# Designing a minibinder against a Bacillota PD-(D/E)XK nuclease family protein

An aspartate, set among the hydrophobic and aromatic side chains of one helix, was the most distinctive residue of the site. The target was a PD-(D/E)XK nuclease family protein from Bacillota, possibly a single domain of it, and the starting design was an 89-residue minibinder. All structures and binding outcomes here were computed, not measured.

Target sequence: MDINKMKALPYDELRALYRNFLHSQNISKATINTAYVDTFYLWRKGSKELFWNAVTATDFENEAKNALIKTLSENSTGNVSSLVNGYLSHLRRFRLFLASDGTAEPSVLN

Starting binder: SADEDLLFSLTFVYKMARAYARTPKSKRAYRKLKEAFPALSSEDPASDDAIEEYREALKDPKNREVLKEAVETFQVKESVYLEAVRAAQ

The predicted pose of the binder on its target:
Amino acid sequence: MDINKMKALPYDELRALYRNFLHSQNISKATINTAYVDTFYLWRKGSKELFWNAVTATDFENEAKNALIKTLSENSTGNVSSLVNGYLSHLRRFRLFLASDGTAEPSVLN
Amino acid sequence: SADEDLLFSLTFVYKMARAYARTPKSKRAYRKLKEAFPALSSEDPASDDAIEEYREALKDPKNREVLKEAVETFQVKESVYLEAVRAAQ
């Protein structure tokens, strides 16, 4: 499925496709259940646009990290830095999902 | 949806507590949070069963007090607490 069709999917349909991908990976049930929630944090607490801009960014590591810091900081009066890498790791796995379906640009990692 | 709002609010508080519980006082608040909402530390904190357990737990004012203490202890905004309570109604 091409990236534009993937971006057009409703939230619940996209998550269902992603959950199927997660089950195809060699990861624990606990990790799958956590990823199913945390991967979409930027969408639920930010916007669909914020999520897609982060996961498809050319400079993914920096742009997604900055979006996560900003969005997490909106729920906190203190430091959120200890949470960032966990959420970032979930987004990195989502990029593998995009690559596995042939939707990602040639810059696919792993 | 109210289920997702409840889930994201509670899991955010839990993650902050797990990351930042360092003093005896904050470790106590973290333990009380896990006792009040045991599914947060389970294998499937996002399941329909877990979400129903969170909703039922928030009907008890003692559990709402535990959540509010965690929000304050771990520097979470009060809006997150209010979102969780509202979503559980």
């Amino acid at each position: 499925m091409d990236i534009n069709k993937m971006k057009a999917l409703p939230y619940d349909e996209l998550r269902a496709l992603y959950r199927n991908f997660l089950h195809s990976q060699n990861i624990s049930k606990a990790t799958i259940n956590t990823a199913y929630v945390d991967t979409f944090y930027l969408w639920r607490k930010g916007s669909k646009e914020l999520f897609w801009n982060a996961v498809t960014a050319t400079d993914f590591e920096n742009e997604a990290k900055n979006a996560l810091i900003k969005t997490l900081s909106e729920n906190s009066t203190g430091n959120v830095s200890s949470l960032v890498n966990g959420y970032l790791s979930h987004l990195r796995r989502f990029r593998l999902f995009l690559a596995s379906d042939g939707t990602a640009e040639p810059s696919v990692l792993n | 949806s109210a289920d997702e709002d409840l889930l994201f609010s509670l899991t955010f508080v839990y993650k902050m507590a797990r990351a930042y519980a360092r003093t005896p006082k904050s470790k106590r608040a973290y333990r009380k949070l896990k006792e009040a909402f045991p599914a947060l530390s389970s294998e499937d904190p996002a399941s329909d069963d877990a979400i129903e357990e969170y909703r039922e737990a928030l009907k008890d004012p003692k559990n709402r007090e535990v959540l509010k203490e965690a929000v304050e202890t771990f520097q979470v905004k009060e809006s997150v607490y209010l979102e969780a309570v509202r979503a559980a109604q």

The binder laid its first helix across the site. Its Glu4 and Asp5 met the target's Arg44, Phe8 lay against Val37 and Tyr41, and Lys15 paired with that aspartate, Asp38. Two binder loops flanked the helix, one near the target's Asn33 and the other along its 76–80 loop. Each design was made from, and compared with, the best one so far, the incumbent.

## The flanking loops and the first helix

With Q75G, the binder likely ranked alongside the starting design. Its Gln75 had hydrogen-bonded through the backbone to the target's Ser76 and Thr77. Glycine kept those bonds and gave up only a contact with Gly78, suggesting that the side chain mattered little. The edit was not kept.

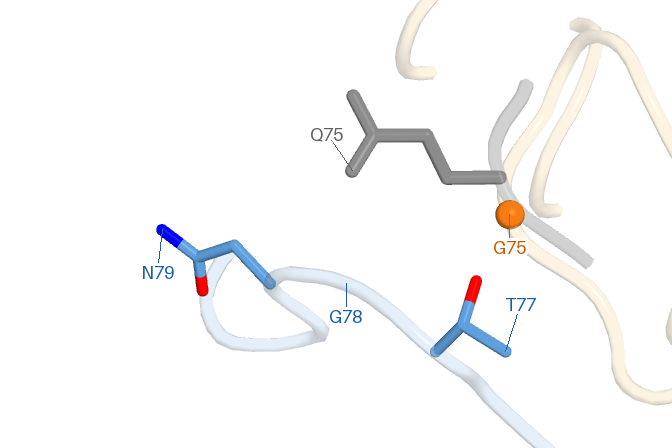
Q75G near the target's Thr77, Gly78 and Asn79, with the old side chain gray, the new one orange and target residues blue. The close-ups each come from a single predicted structure, whose polar contacts are dashed; the text follows the consensus of the predictions, so the two can differ.

After P45F, the binder was predicted to hold the target more tightly. Pro45, in the other binder loop, had made no lasting contact, whereas phenylalanine lay across the target's Asn33, Thr34 and Val37. The ring probably buried helix surface that proline could not reach. This design became the incumbent.

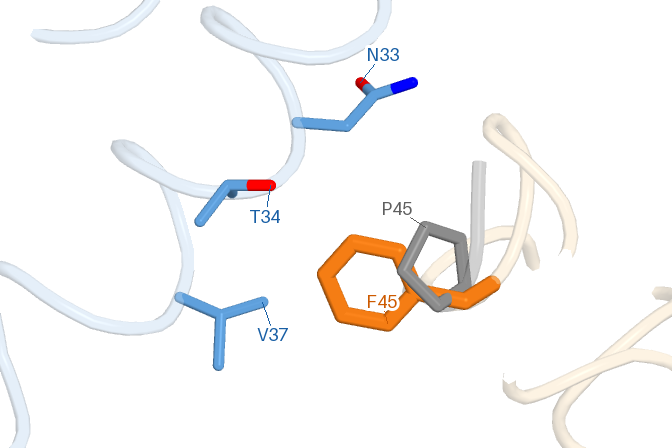
P45F beside the target's Asn33, Thr34 and Val37.

The modelled interaction of the F45P and Q75K variant lost strength against the incumbent. Lys75 reproduced the glutamine's contacts, while restoring proline uncovered the target's Asn33, Thr34 and Val37. Since this undid the preceding gain, the missing ring was the likelier cause, though the lysine was never tried alone.

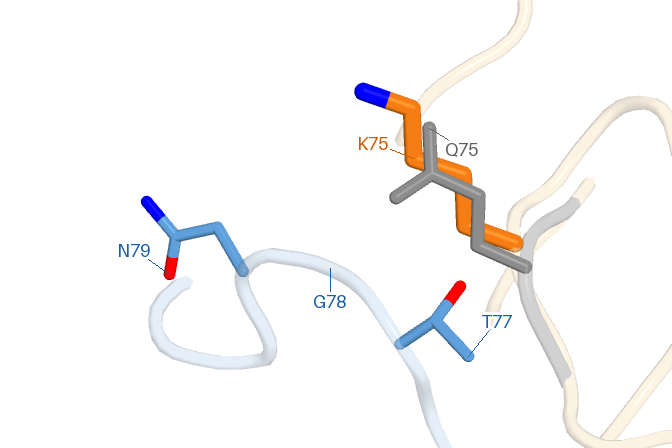
Q75K near the target's Thr77, Gly78 and Asn79.

With F12T and Q75M, the binder was expected to bind less tightly. Phe12, on the first helix, had nestled among the target's Tyr41, Leu72, Asn75 and Leu83; threonine only grazed Ser76 and Tyr87. Met75 touched Asn79 but lost the backbone bond to Ser76. Emptying a largely hydrophobic pocket was a plausible cost, although the two edits could not be separated.

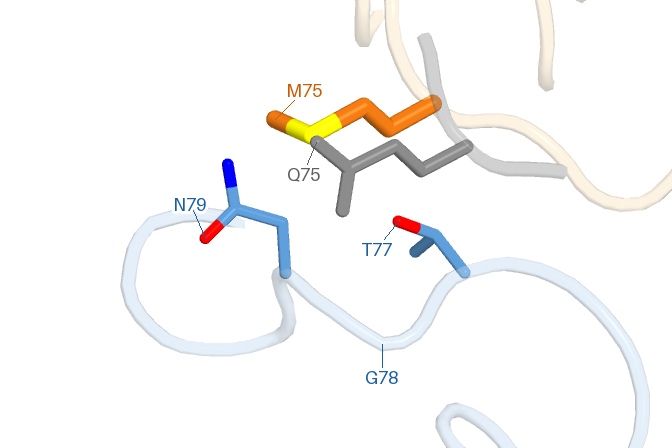
Q75M near the target's Thr77, Gly78 and Asn79.

For F45N, the predicted consequence for complex formation was a loss. Asparagine merely brushed the target's Thr34 and left Asn33 and Val37 behind. A short polar side chain was apparently no substitute for a broad nonpolar ring.

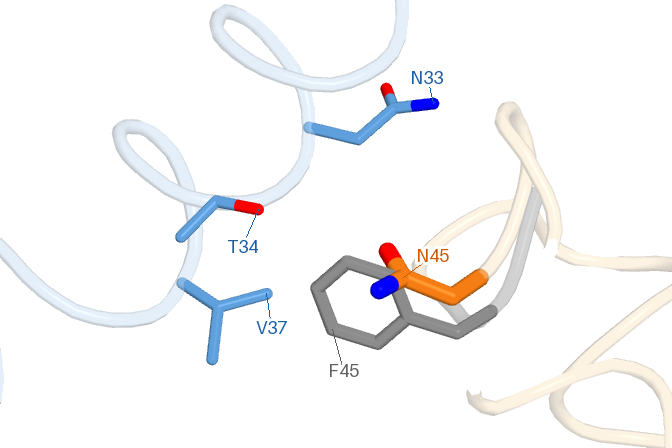
F45N beside the target's Asn33, Thr34 and Val37.

Set against the incumbent, the Y20N and F45A variant ranked lower for predicted binding. The binder's Tyr20 had hydrogen-bonded to the backbone of the target's Asn79, Ser81 and Ser82, and to the Ser82 side chain. Asparagine retained only the bond to Asn79, and Ala45 scarcely reached Asn33. Either loss could have contributed.

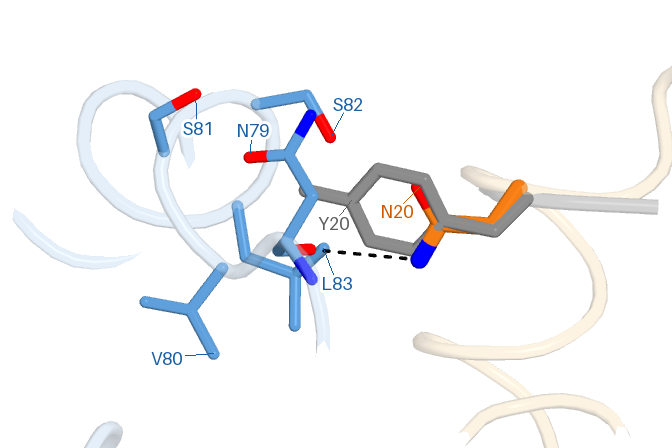
Y20N beside target residues Asn79 through Leu83.

With E43D, the binder likely ranked level with the incumbent, which stayed. The shorter loop residue no longer reached the target's Lys29 but kept its contact with Ala30 and its backbone bond to Asn33. The extra methylene of glutamate seemed dispensable.

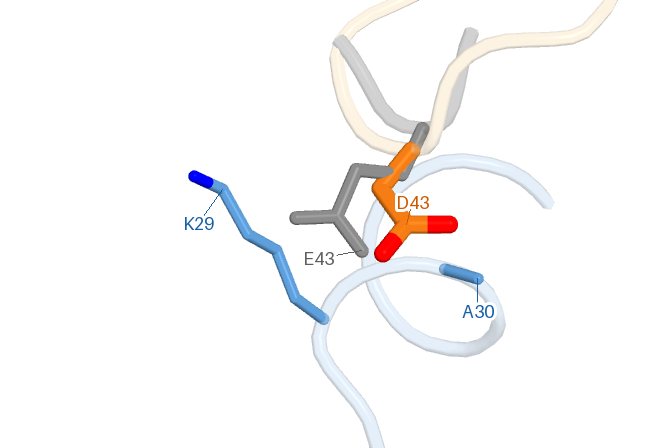
E43D near the target's Lys29 and Ala30.

After Q75G and V80Q, the modelled binder gripped the target more tightly. Gly75 kept its backbone bonds and added another to the target's Gly78. On the binder's fifth helix, Val80 had simply rested against the target's Asn75, whereas glutamine hydrogen-bonded to both Asn75 and Lys45, an amide suiting these polar neighbours. Q75G alone had been neutral earlier, which pointed toward Gln80 without excluding a joint effect. Both edits were carried forward.

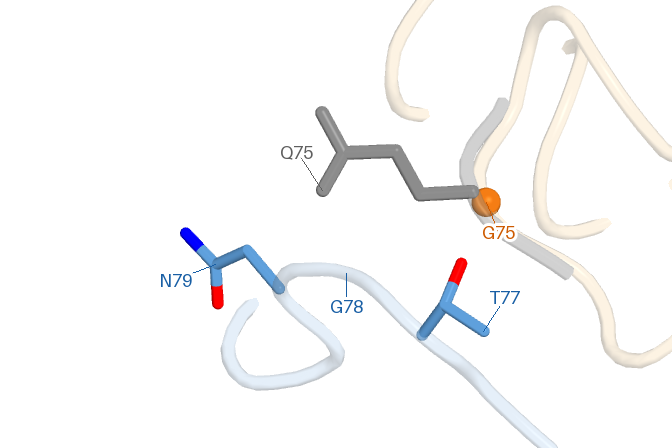
Q75G, made together with V80Q, near the target's Thr77, Gly78 and Asn79.

## Around the target's Asp38 helix

The K15W variant's computed interaction was weaker than the incumbent's. The binder's Lys15 had formed a salt bridge with the target's Asp38 and leaned on Tyr87. Tryptophan still hydrogen-bonded to Asp38 but lost the charge pairing and the Tyr87 contact. A neutral donor was probably a poorer partner for the carboxylate.

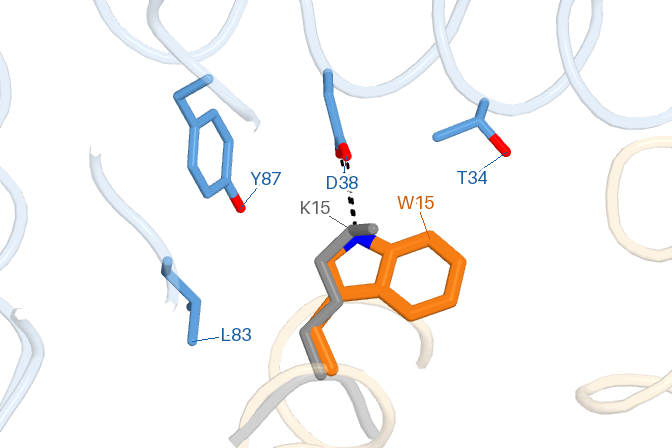
K15W among the target's Thr34, Asp38, Leu83 and Tyr87.

With A46P, the binder was expected to bind far less tightly. Neither alanine nor proline did more than skim the target, so direct contacts did not explain the drop. Nearby, the binder's Glu43 came away from the target's Lys29 and Ala30, hinting that proline's constrained backbone had reshaped the loop.

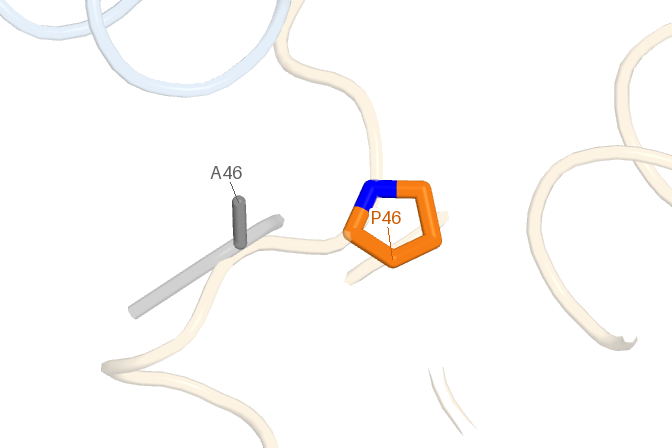
A46P, with the old binder laid onto the new pose and no target residue close enough to be drawn.

T11N brought a predicted gain in complex formation. Thr11, on the first helix, had hardly touched the target's Val37, while asparagine donated a hydrogen bond to Asp38. Giving that carboxylate a partner besides Lys15 apparently outweighed the loss of contact between the binder's Leu7 and Val37. This design became the incumbent.

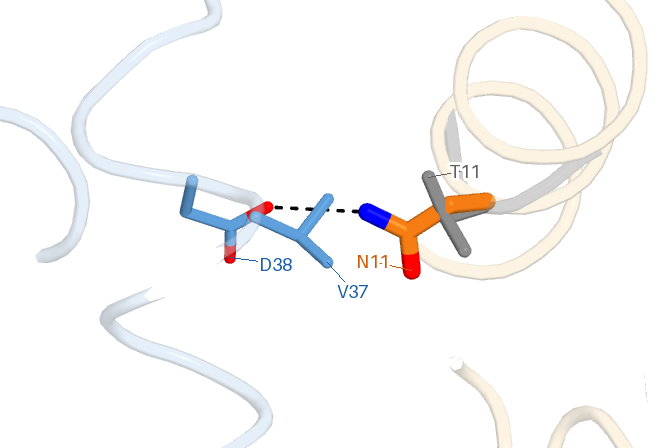
T11N beside the target's Val37 and Asp38.

Compared with the new incumbent, the A19R and K77E variant ranked lower for predicted binding. Unlike the small alanine, Arg19 lay against the target's Ser82 and Leu83 and hydrogen-bonded to Ser82, but the adjacent Tyr20 lost some of its hold. Glu77 gave up the lysine's bond to the backbone of the target's Glu74 and put a negative charge near that acidic residue. Crowding, charge or both might have been responsible.

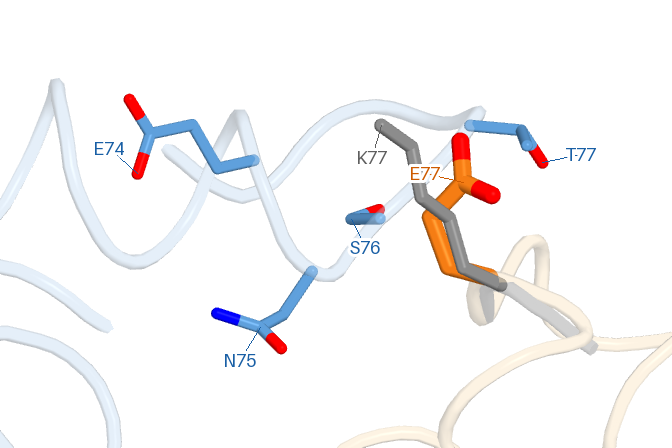
K77E beside the target's Glu74, Asn75, Ser76 and Thr77.

With E4G and K15L, the binder likely ranked far below the incumbent. Glycine abandoned Glu4's salt bridges to the target's Arg15 and Arg44 and its hydrogen bond to Tyr11. Leucine touched Leu83 but no longer engaged Asp38 or Tyr87. Charge pairing thus vanished at two places on the first helix, which glycine may also have destabilized; each edit's share was unknown.

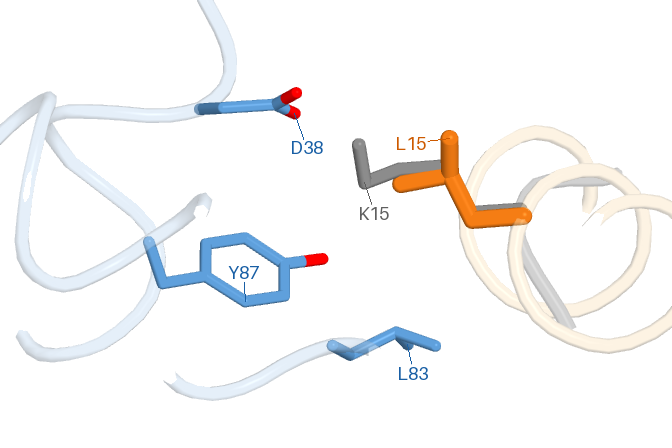
K15L among the target's Asp38, Leu83 and Tyr87.

After F45A, the binder was predicted to hold the target more loosely. Alanine made no persistent contact, and although the binder's Leu7 and Asn11 now reached the target's Val37, they evidently did not compensate. Proline, asparagine and alanine had each fallen short of phenylalanine, consistent with a need to cover this patch.

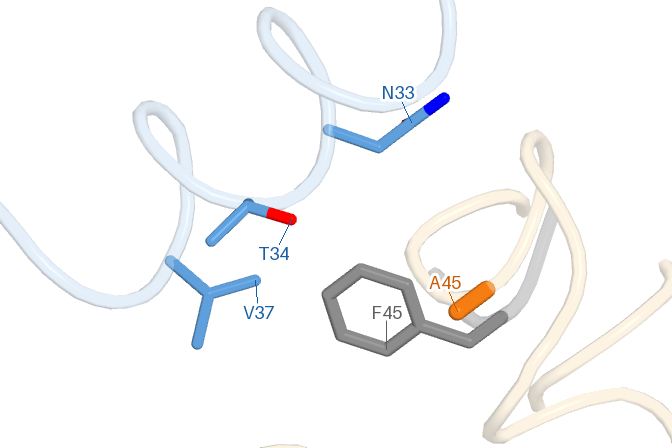
F45A beside the target's Asn33, Thr34 and Val37.

The modelled interaction of the N11F and D44N variant lost a great deal of strength. Phe11 touched the target's Thr34 but could not hydrogen-bond to Asp38. In the binder loop, Asp44's salt bridge to the target's Lys29 became a hydrogen bond from neutral asparagine. Both edits left a target charge less well matched, and either could have dominated.

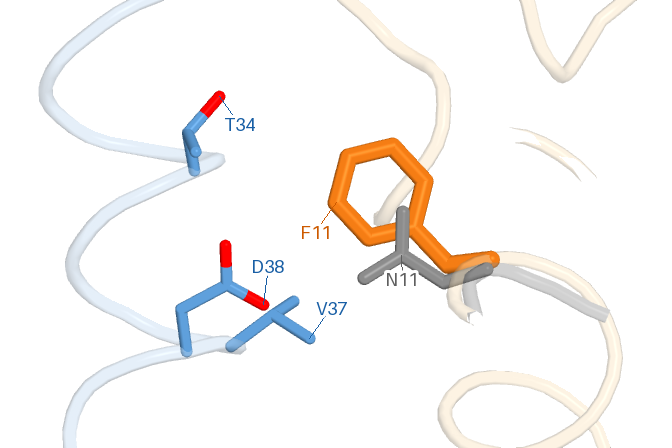
N11F among the target's Thr34, Val37 and Asp38.

## The target's 76–80 loop and the edges of the site

With Y20M and E83K, the binder was expected to bind far less tightly. Methionine, lacking tyrosine's hydroxyl, lost the bonds to the target's Asn79, Ser81 and Ser82. On the fifth helix, lysine turned Glu83's salt bridge with the target's Lys45 into an encounter between like charges. Both changes looked unfavorable, but neither was isolated.

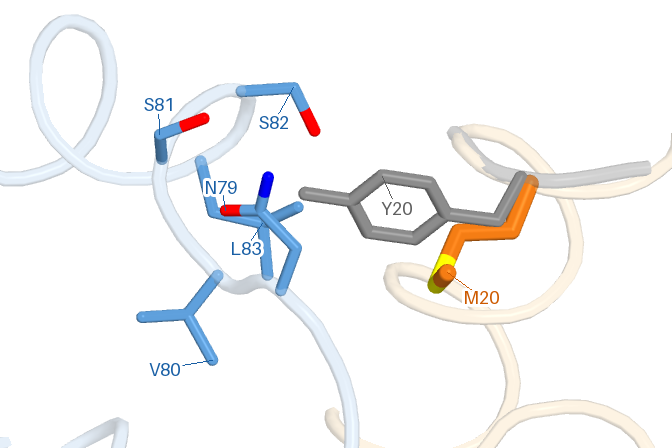
Y20M beside target residues Asn79 through Leu83.

G75T made no appreciable difference to predicted complex formation, and the incumbent stayed. Threonine preserved the backbone bonds to the target's Ser76 and Thr77, exchanging the one to Gly78 for simple contact. Again the position appeared to work mainly through its backbone.

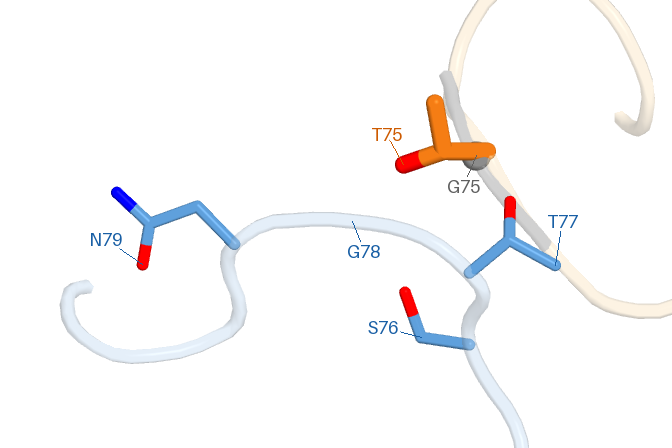
G75T along the target's Ser76, Thr77, Gly78 and Asn79.

Judged against the incumbent, the L7Y and K77R variant ranked lower for predicted binding. Leu7 had only skirted the target's Val37; tyrosine lay against it and hydrogen-bonded to Asp38. However, the binder's Asn11 lost its own bond to Asp38, and Lys15 sat less closely against it. Arg77 kept the bonds to the target's Glu74 and Asn75 backbone and added one to Ser76. Competition for Asp38 was a plausible explanation, though the arginine could not be excluded.

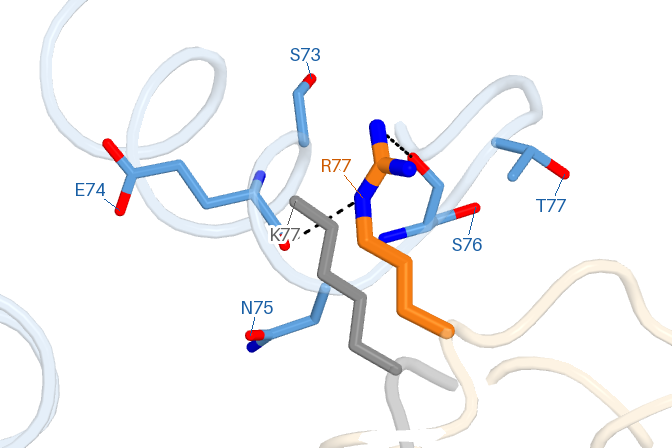
K77R beside target residues Ser73 through Thr77.

## The complete interface

The best design carried T11N, P45F, Q75G and V80Q. It ranked far above the starting design for predicted binding, and its interface was modelled with confidence.

Final binder: SADEDLLFSLNFVYKMARAYARTPKSKRAYRKLKEAFPALSSEDFASDDAIEEYREALKDPKNREVLKEAVETFGVKESQYLEAVRAAQ

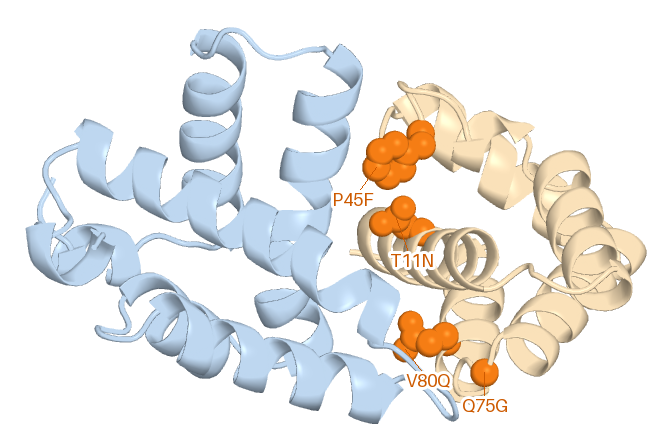
The final complex, with the target pale blue, the binder pale orange and the side chains that differ from the start as orange spheres.

The predictions favored a first helix with an aromatic core and matched polar groups around it. The binder's Phe8 and Phe12 covered the surface around the target's Tyr41, with Met16 against Val80 and Leu83. The target's Asp38 was best served by an amide at binder position 11 and a lysine at 15, and its arginines by acids at 4 and 5. Tyr20 supplied reach and a hydroxyl for the Asn79–Ser82 stretch. Of these, only positions 11 and 15 were edited alone, so the rest were less certain.

Outside that helix, the clearest predicted preference was for a large nonpolar ring at binder position 45, over the target's Asn33, Thr34 and Val37. Paired edits also favored glutamine at 80 and an acid at 83 facing the target's Lys45, an acid at 44 facing Lys29, and lysine at 77 near Glu74. Position 75 tolerated glutamine, glycine or threonine, and position 43 either acid. The predictions argued against proline at 46, small side chains at 45, bulky residues crowding Asp38, and removing or reversing the charges that complemented the target's own.